The target is a stress responsive A/B barrel domain containing protein from Nitzschia inconspicua.

Target sequence: MHVKHIVMFTIQDDAPEEKVEAMKQGLLSLPKLVDGFIGFELGVDLKLAAGQDHPAGKNRSIVWTAWFASVPDYERYNESKEHIALVNDLIKPIIVPGSRAAIQYECH

Starting nanobody, numbered sequentially: QVQLVESGGGSVQAGGSLRLSCAASGVTSKVNFMGWFRQAPGKQREFVAAILLLTGLTYYADSVKGRFTITRDNAKNTMYLQMDSLKPEDTAVYYCNALKQRNLSSVDDYWGQGTQVTVSS

Computed backbone of the complex, before any changes:
Amino acid sequence: MHVKHIVMFTIQDDAPEEKVEAMKQGLLSLPKLVDGFIGFELGVDLKLAAGQDHPAGKNRSIVWTAWFASVPDYERYNESKEHIALVNDLIKPIIVPGSRAAIQYECH
Amino acid sequence: QVQLVESGGGSVQAGGSLRLSCAASGVTSKVNFMGWFRQAPGKQREFVAAILLLTGLTYYADSVKGRFTITRDNAKNTMYLQMDSLKPEDTAVYYCNALKQRNLSSVDDYWGQGTQVTVSS
Repeated sequence: MHVKHIVMFTIQDDAPEEKVEAMKQGLLSLPKLVDGFIGFELGVDLKLAAGQDHPAGKNRSIVWTAWFASVPDYERYNESKEHIALVNDLIKPIIVPGSRAAIQYECH
Repeated sequence: QVQLVESGGGSVQAGGSLRLSCAASGVTSKVNFMGWFRQAPGKQREFVAAILLLTGLTYYADSVKGRFTITRDNAKNTMYLQMDSLKPEDTAVYYCNALKQRNLSSVDDYWGQGTQVTVSS
């Protein structure tokens, strides 16, 4: 049994490309910095018309998926200094406030 | 297509210092992470220190924080690990590691051949 963490957010239209790239590289580096990752995936929205015209709201810009062997392993990741610093220094400054959507669920 | 060459390993008494170097060559564009890992006999390879090259942010394992310092010479594609106040438990083969971005969701992982650090009491 694994725990999967999925988080999505929207990048501000005026975010500098260099800061967006730094944020992506920070996420892709987390498995080197924090123990316990079983797997991970970073995704960027394709900006397909249907997702941008949906009446219930537009797609987010980016998704980070990570999975762990247990809830305690996810919690250790979530509370790690490396993860917290990445969120505060690299993510929060360039995302649309309130655009974060996240879920943690049990998977196989 | 990235080659990593470590140097600076050796033997030293407890309390001493060593400076490791890692030179990156080949196709080094999009190498955005460099780090040091170490492996003692019979143990798993463990993280020591890293630098995110796009931001300069550095990270350290708790066991080395305050004693080791990672730096980079941007002009030479070279990363350094200054190791001070060395302890016998720092004895290991030290490996340089680099991540090169391949596409939006994946990286290629490169390793050097390692350099031995031995700390005697």

All structures and outcomes here are computed predictions, and none comes from an experiment.

## Three leucines

How does the starting nanobody fare with p.Leu52His, p.Leu99Ile and p.Leu104Ile?

It ranks far worse. Originally, Leu52 grazes target Gly26 and Ser29, Leu99 meets target Lys32, and Leu104 meets target Val44. The mutant cannot be placed reliably, so its contacts offer no explanation.

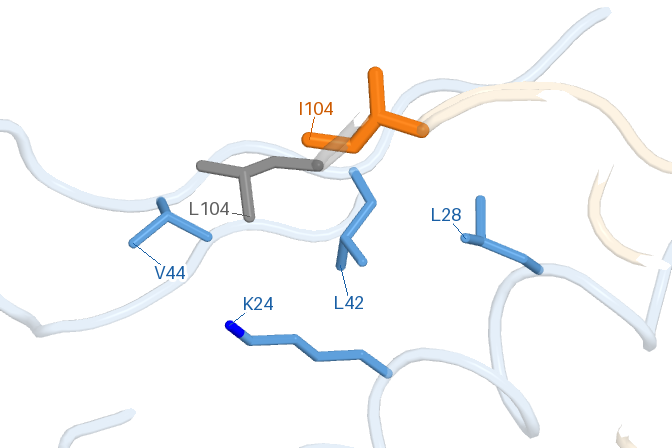
p.Leu104Ile near target Lys24, Leu28, Leu42 and Val44, with the old side chain gray, the new orange and the target blue. Dashes in these pictures mark polar contacts in a single prediction; some don't hold up in repeat predictions, and the text doesn't count them.

## CDR1 and CDR3

What comes of p.Phe33Tyr, p.Gln101His and p.Ser105Val?

The ranking hardly moves, and the starting design remains the incumbent. Tyr33 loses target Leu33, His101 trades a hydrogen bond to target Gln25 for contact with Leu28, and Val105 adds target Gly43. These shifts may cancel.

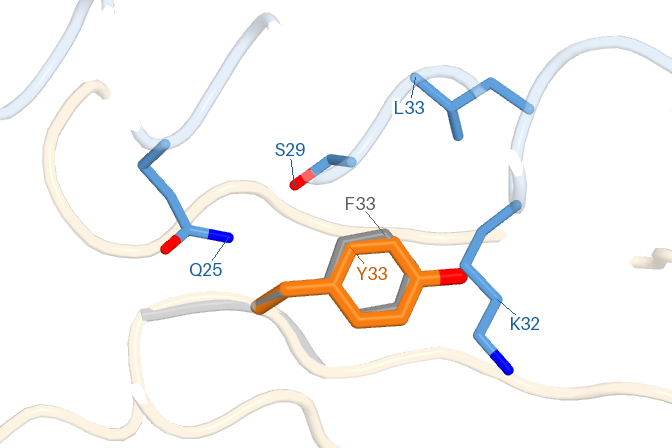
p.Phe33Tyr beside target Gln25, Ser29, Lys32 and Leu33.

## CDR1 and CDR2

What do p.Phe33Met, p.Thr55Lys and p.Leu57Ile do?

They are predicted to diminish binding. Met33 and Ile57 keep the old partners, and Lys55 settles against target Ala22 and Leu90. However, CDR3 loses contacts with target Leu28 and Val44, which may outweigh the gains.

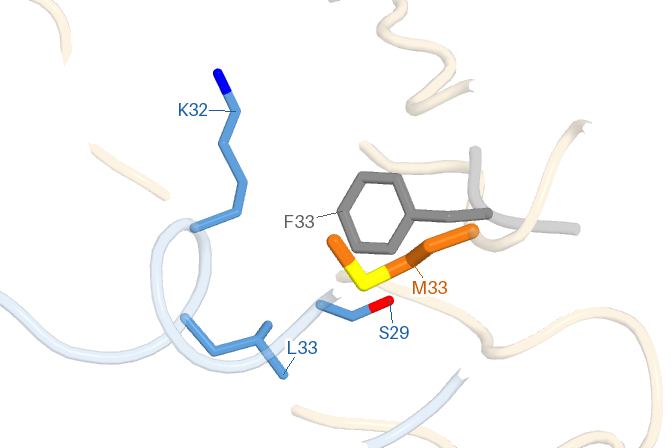
p.Phe33Met beside target Ser29, Lys32 and Leu33.

## Positions 33, 50 and 109

Where does a mutant with p.Phe33Tyr, p.Ala50Leu and p.Asp109Arg rank?

Far below the incumbent, with no dependable placement on the target. Asp109 forms a salt bridge with target Lys32, which arginine would probably repel. Leu50 might also crowd target Leu33.

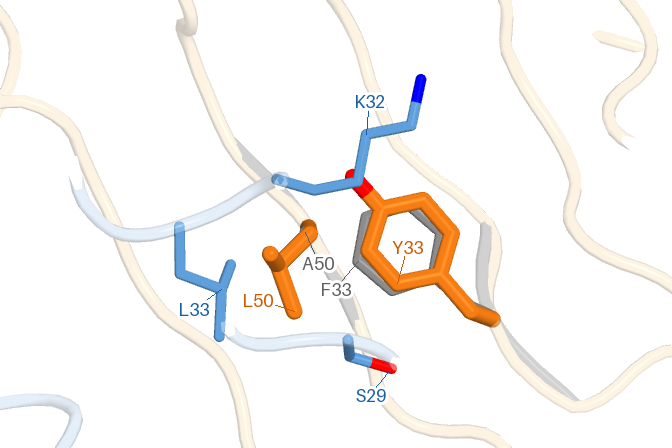
p.Phe33Tyr and p.Ala50Leu, overlaid on the earlier design's pose, near target Ser29, Lys32 and Leu33.

## Tryptophan and glutamine

What about p.Phe33Trp with p.Asp109Gln?

This pair is far inferior by the score, and its binding geometry is uncertain. Neutral glutamine cannot preserve the salt bridge to target Lys32, although tryptophan's bulk against the same helix could also be responsible.

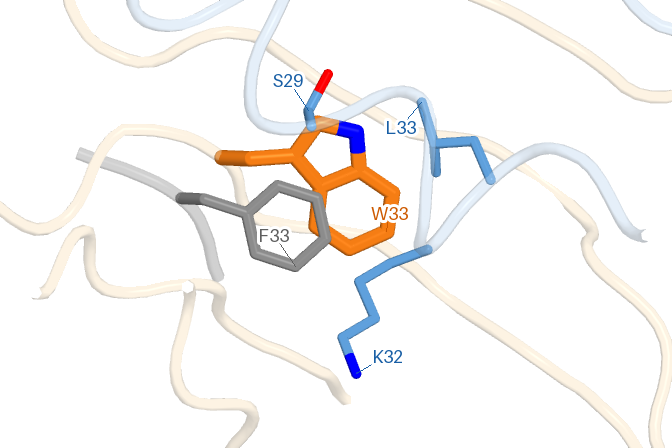
p.Phe33Trp near target Ser29, Lys32 and Leu33.

## Moving phenylalanines

How do p.Asn32Phe, p.Phe33Leu and p.Ser105Phe fare?

They are predicted to boost binding, and this mutant becomes the incumbent. Where Asn32 meets only target Gln25, Phe32 also covers Leu28 and Ser29, plausibly burying more of the helix. Binder Leu33 retains target Ser29 and Lys32, while position 105 shifts from target Leu42 to Glu41. No mutation can be credited alone.

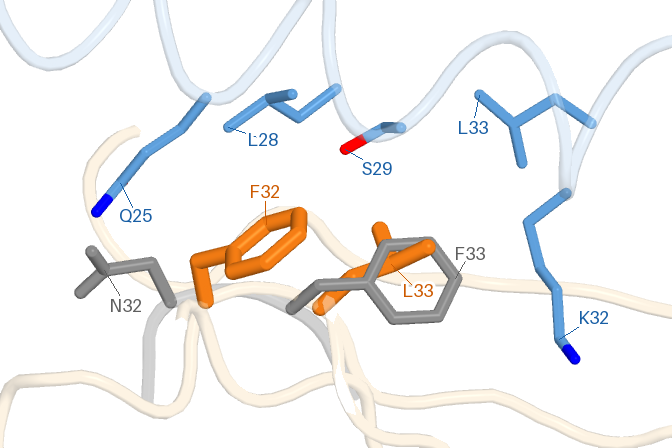
p.Phe33Leu and p.Asn32Phe with target Gln25, Leu28, Ser29, Lys32 and Leu33.

## Neighbors in CDR2

What follows from p.Thr55Val, p.Gly56Asp and p.Leu57Met?

The mutant ranks better and takes over as incumbent. Val55 rests on target Ala22, which threonine only brushes, and Met57 reaches target Ala85 as well as Leu90. Asp56, like the glycine, has no stable partner, so closer nonpolar packing is a plausible cause.

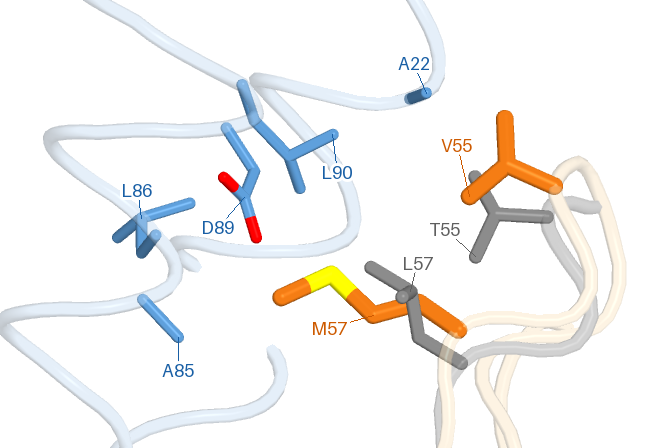
p.Leu57Met and p.Thr55Val with target Ala22, Ala85, Leu86, Asp89 and Leu90.

## Two glutamines and a valine

How does the incumbent respond to p.Leu54Gln, p.Leu99Gln and p.Leu104Val?

The result ranks worse. Gln54 gains a hydrogen bond to the backbone of target Glu18 but loses Glu21, and Gln99 still meets target Lys32. The shorter Val104 scarcely reaches target Leu42 and Val44, suggesting a cost in hydrophobic burial.

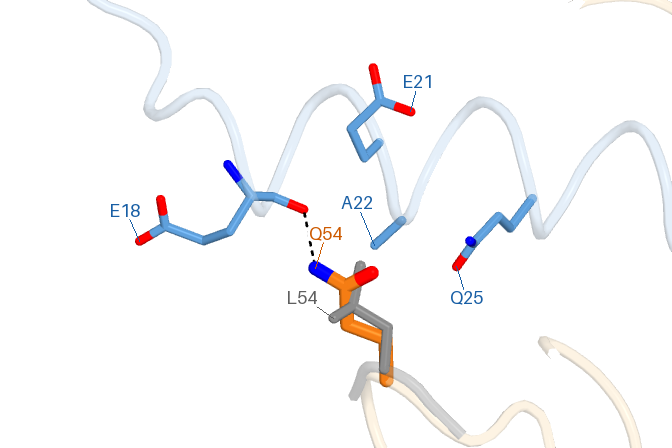
p.Leu54Gln near target Glu18, Glu21, Ala22 and Gln25.

## Positions 31 and 102

What is the effect of p.Val31Ile and p.Arg102Gly?

The mutant is superior by the score, and both mutations carry forward. Neither position steadily touches the target, before or after. Binder Phe105, however, leaves target Glu41 and gains Lys24 and Leu28, so the benefit may come indirectly from loop shape.

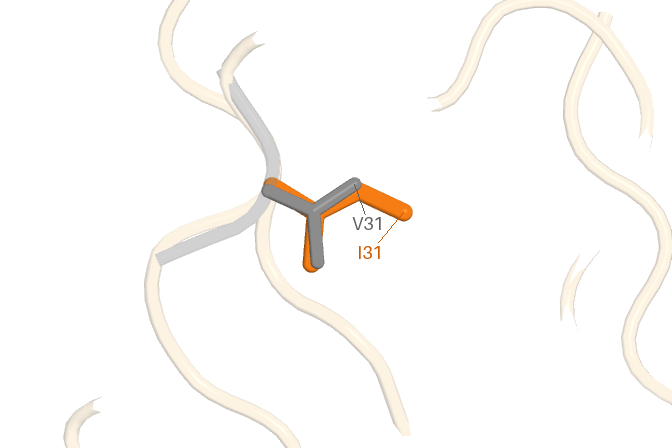
p.Val31Ile, with no target residue near enough to draw.

## Larger side chains

What happens with p.Val55Leu, p.Phe105Trp and p.Val107Phe?

Predicted binding diminishes sharply. Leu55 adds target Glu18, Trp105 exchanges target Val44 for Glu21, and Phe107 loses target Leu28. The extra bulk may fit poorly, replacing hydrophobic partners with acidic ones.

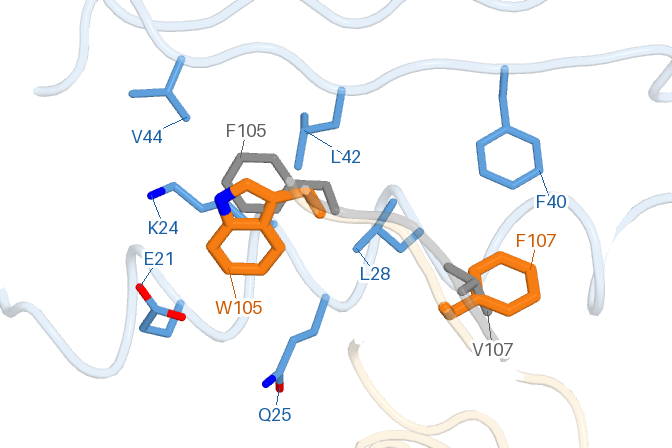
p.Phe105Trp and p.Val107Phe with target Glu21, Lys24, Leu28, Phe40, Leu42 and Val44.

## Positions 28, 55 and 105

How do p.Thr28Leu, p.Val55Ala and p.Phe105Ser compare?

They rank worse than the incumbent. Binder position 28 stays off the interface, and Ala55 meets target Leu90 instead of Ala22. Ser105 touches target Glu41 and Leu42 but loses Lys24, Leu28 and Val44, probably being too small to span them.

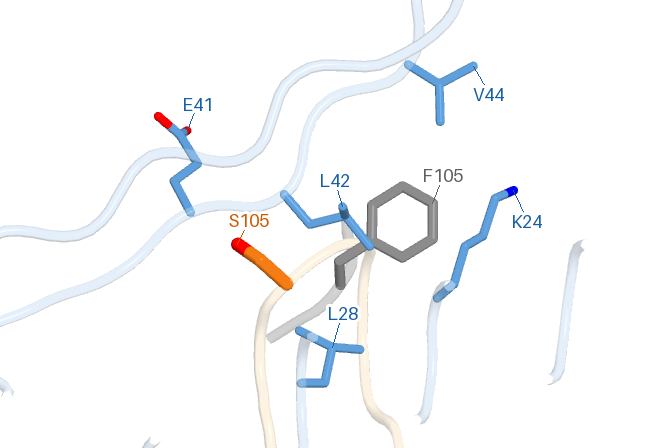
p.Phe105Ser with target Lys24, Leu28, Glu41, Leu42 and Val44.

## Two positive charges

What do p.Leu52Arg and p.Phe105Lys bring?

The mutant is far inferior by the score. Arg52 hydrogen-bonds to target Ser29 but leaves Gln25. Lys105 forms a salt bridge with target Glu41 while abandoning all the ring's partners. The new polar bonds apparently cannot repay the lost packing.

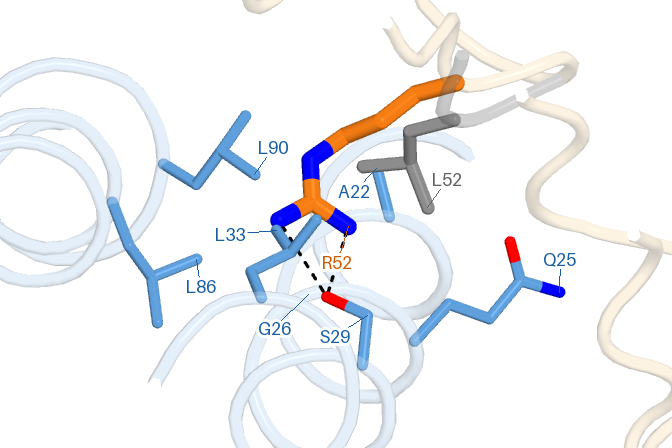
p.Leu52Arg with target Gln25, Gly26, Ser29 and Leu90.

## Alanine and histidine

Where do p.Leu54Ala and p.Phe105His leave the design?

About level, so the incumbent stays. Ala54 keeps only target Ala22, and His105 holds target Leu42 and Val44 while losing Lys24 and Leu28. A flat ring on the strand may suffice, or a regained hydrogen bond from binder Gln101 to target Gln25 may compensate.

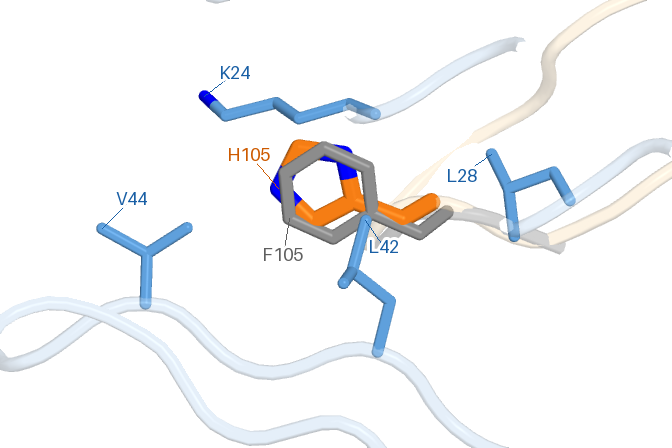
p.Phe105His with target Lys24, Leu28, Leu42 and Val44.

## Tyrosine and arginine

How does pairing p.Leu33Tyr with p.Leu54Arg turn out?

It is predicted to diminish binding. Arg54 adds a salt bridge to target Glu18 and a hydrogen bond to Gln25. Yet binder Tyr33 and Phe32 lose target Ser29, and binder Leu52 loses target Gln25 and Gly26, suggesting a looser fit along the helix.

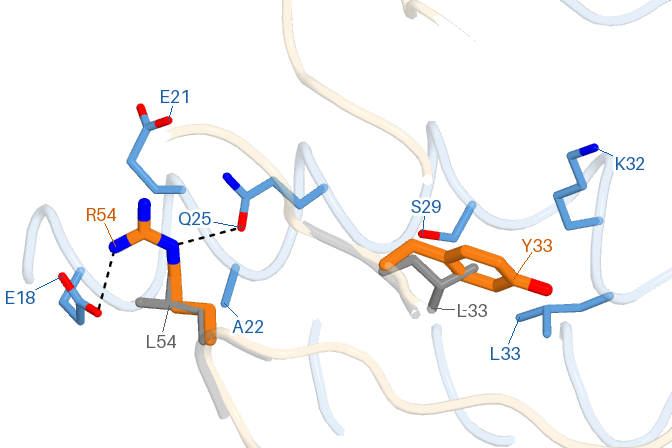
p.Leu54Arg and p.Leu33Tyr with target Glu18, Glu21, Gln25, Ser29 and Lys32.

## Nonpolar exchanges

What results from p.Phe32Leu, p.Leu54Met and p.Val55Ile?

The mutant ranks far worse. Met54 adds target Gln25 and Ile55 adds target Leu90, but binder Leu32 loses target Ser29 and binder Leu52 loses target Gly26. These modest changes do not fully explain so large a drop.

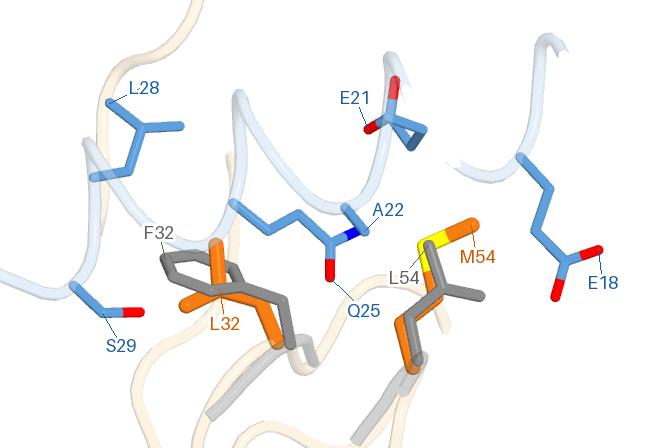
p.Leu54Met and p.Phe32Leu with target Glu18, Glu21, Ala22, Gln25, Leu28 and Ser29.

## Positions 32, 52 and 105

How do p.Phe32Met, p.Leu52Asn and p.Phe105Ile perform?

They are predicted to diminish binding greatly. Met32 loses target Ser29, Asn52 only skims target Gly26, and Ile105 gives up the ring's partners for target Glu41. Packing appears to suffer on both helix and strand.

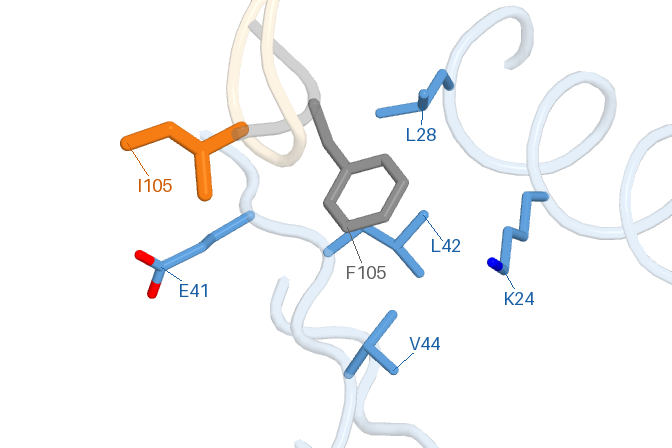
p.Phe105Ile with target Lys24, Leu28, Glu41, Leu42 and Val44.

## What the target wants

The best design ranks far better than the start. It carries p.Val31Ile, p.Asn32Phe, p.Phe33Leu, p.Thr55Val, p.Gly56Asp, p.Leu57Met, p.Arg102Gly and p.Ser105Phe.

Its sequence: QVQLVESGGGSVQAGGSLRLSCAASGVTSKIFLMGWFRQAPGKQREFVAAILLLVDMTYYADSVKGRFTITRDNAKNTMYLQMDSLKPEDTAVYYCNALKQGNLFSVDDYWGQGTQVTVSS

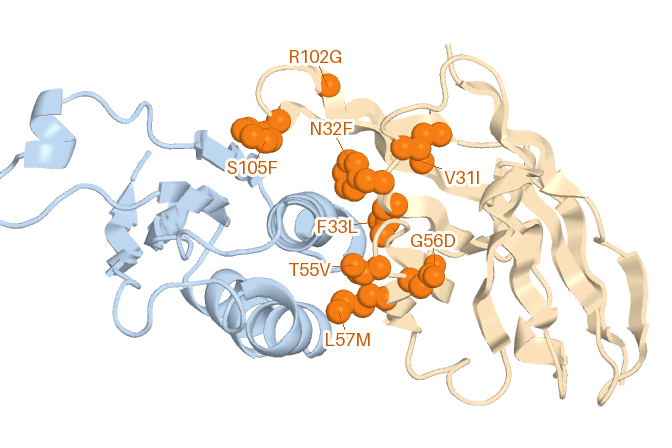
The final complex, with the target pale blue, the binder pale orange and side chains that differ from the start as orange spheres.

The predictions favor close nonpolar packing along the target helix from Glu18 to Leu33. The binder supplies an aromatic Phe32 over target Gln25, Leu28 and Ser29, and surrounds it with its own aliphatic Leu33, Leu52, Leu54 and Val55. Its flexible Met57 extends the coverage to target Asp89 and Leu90.

They also favor a medium-sized ring at binder position 105, where phenylalanine spans target Lys24, Leu28, Leu42 and Val44, and a compact Val107 against target Leu28 and Phe40. Every incumbent keeps acidic Asp109, the partner of target Lys32, and binder Asp62 pairs with target Lys81 in the best design. Binder Ile31 and Gly102 may help without direct contact.

Because mutations come in groups, preferences at single positions remain inferences. The predictions disfavor mutants that remove the binder's charge at 109, make 52 polar, replace the ring at 32, or enlarge 105 and 107 together. They likewise argue against adding hydrogen bonds or salt bridges at the expense of packing.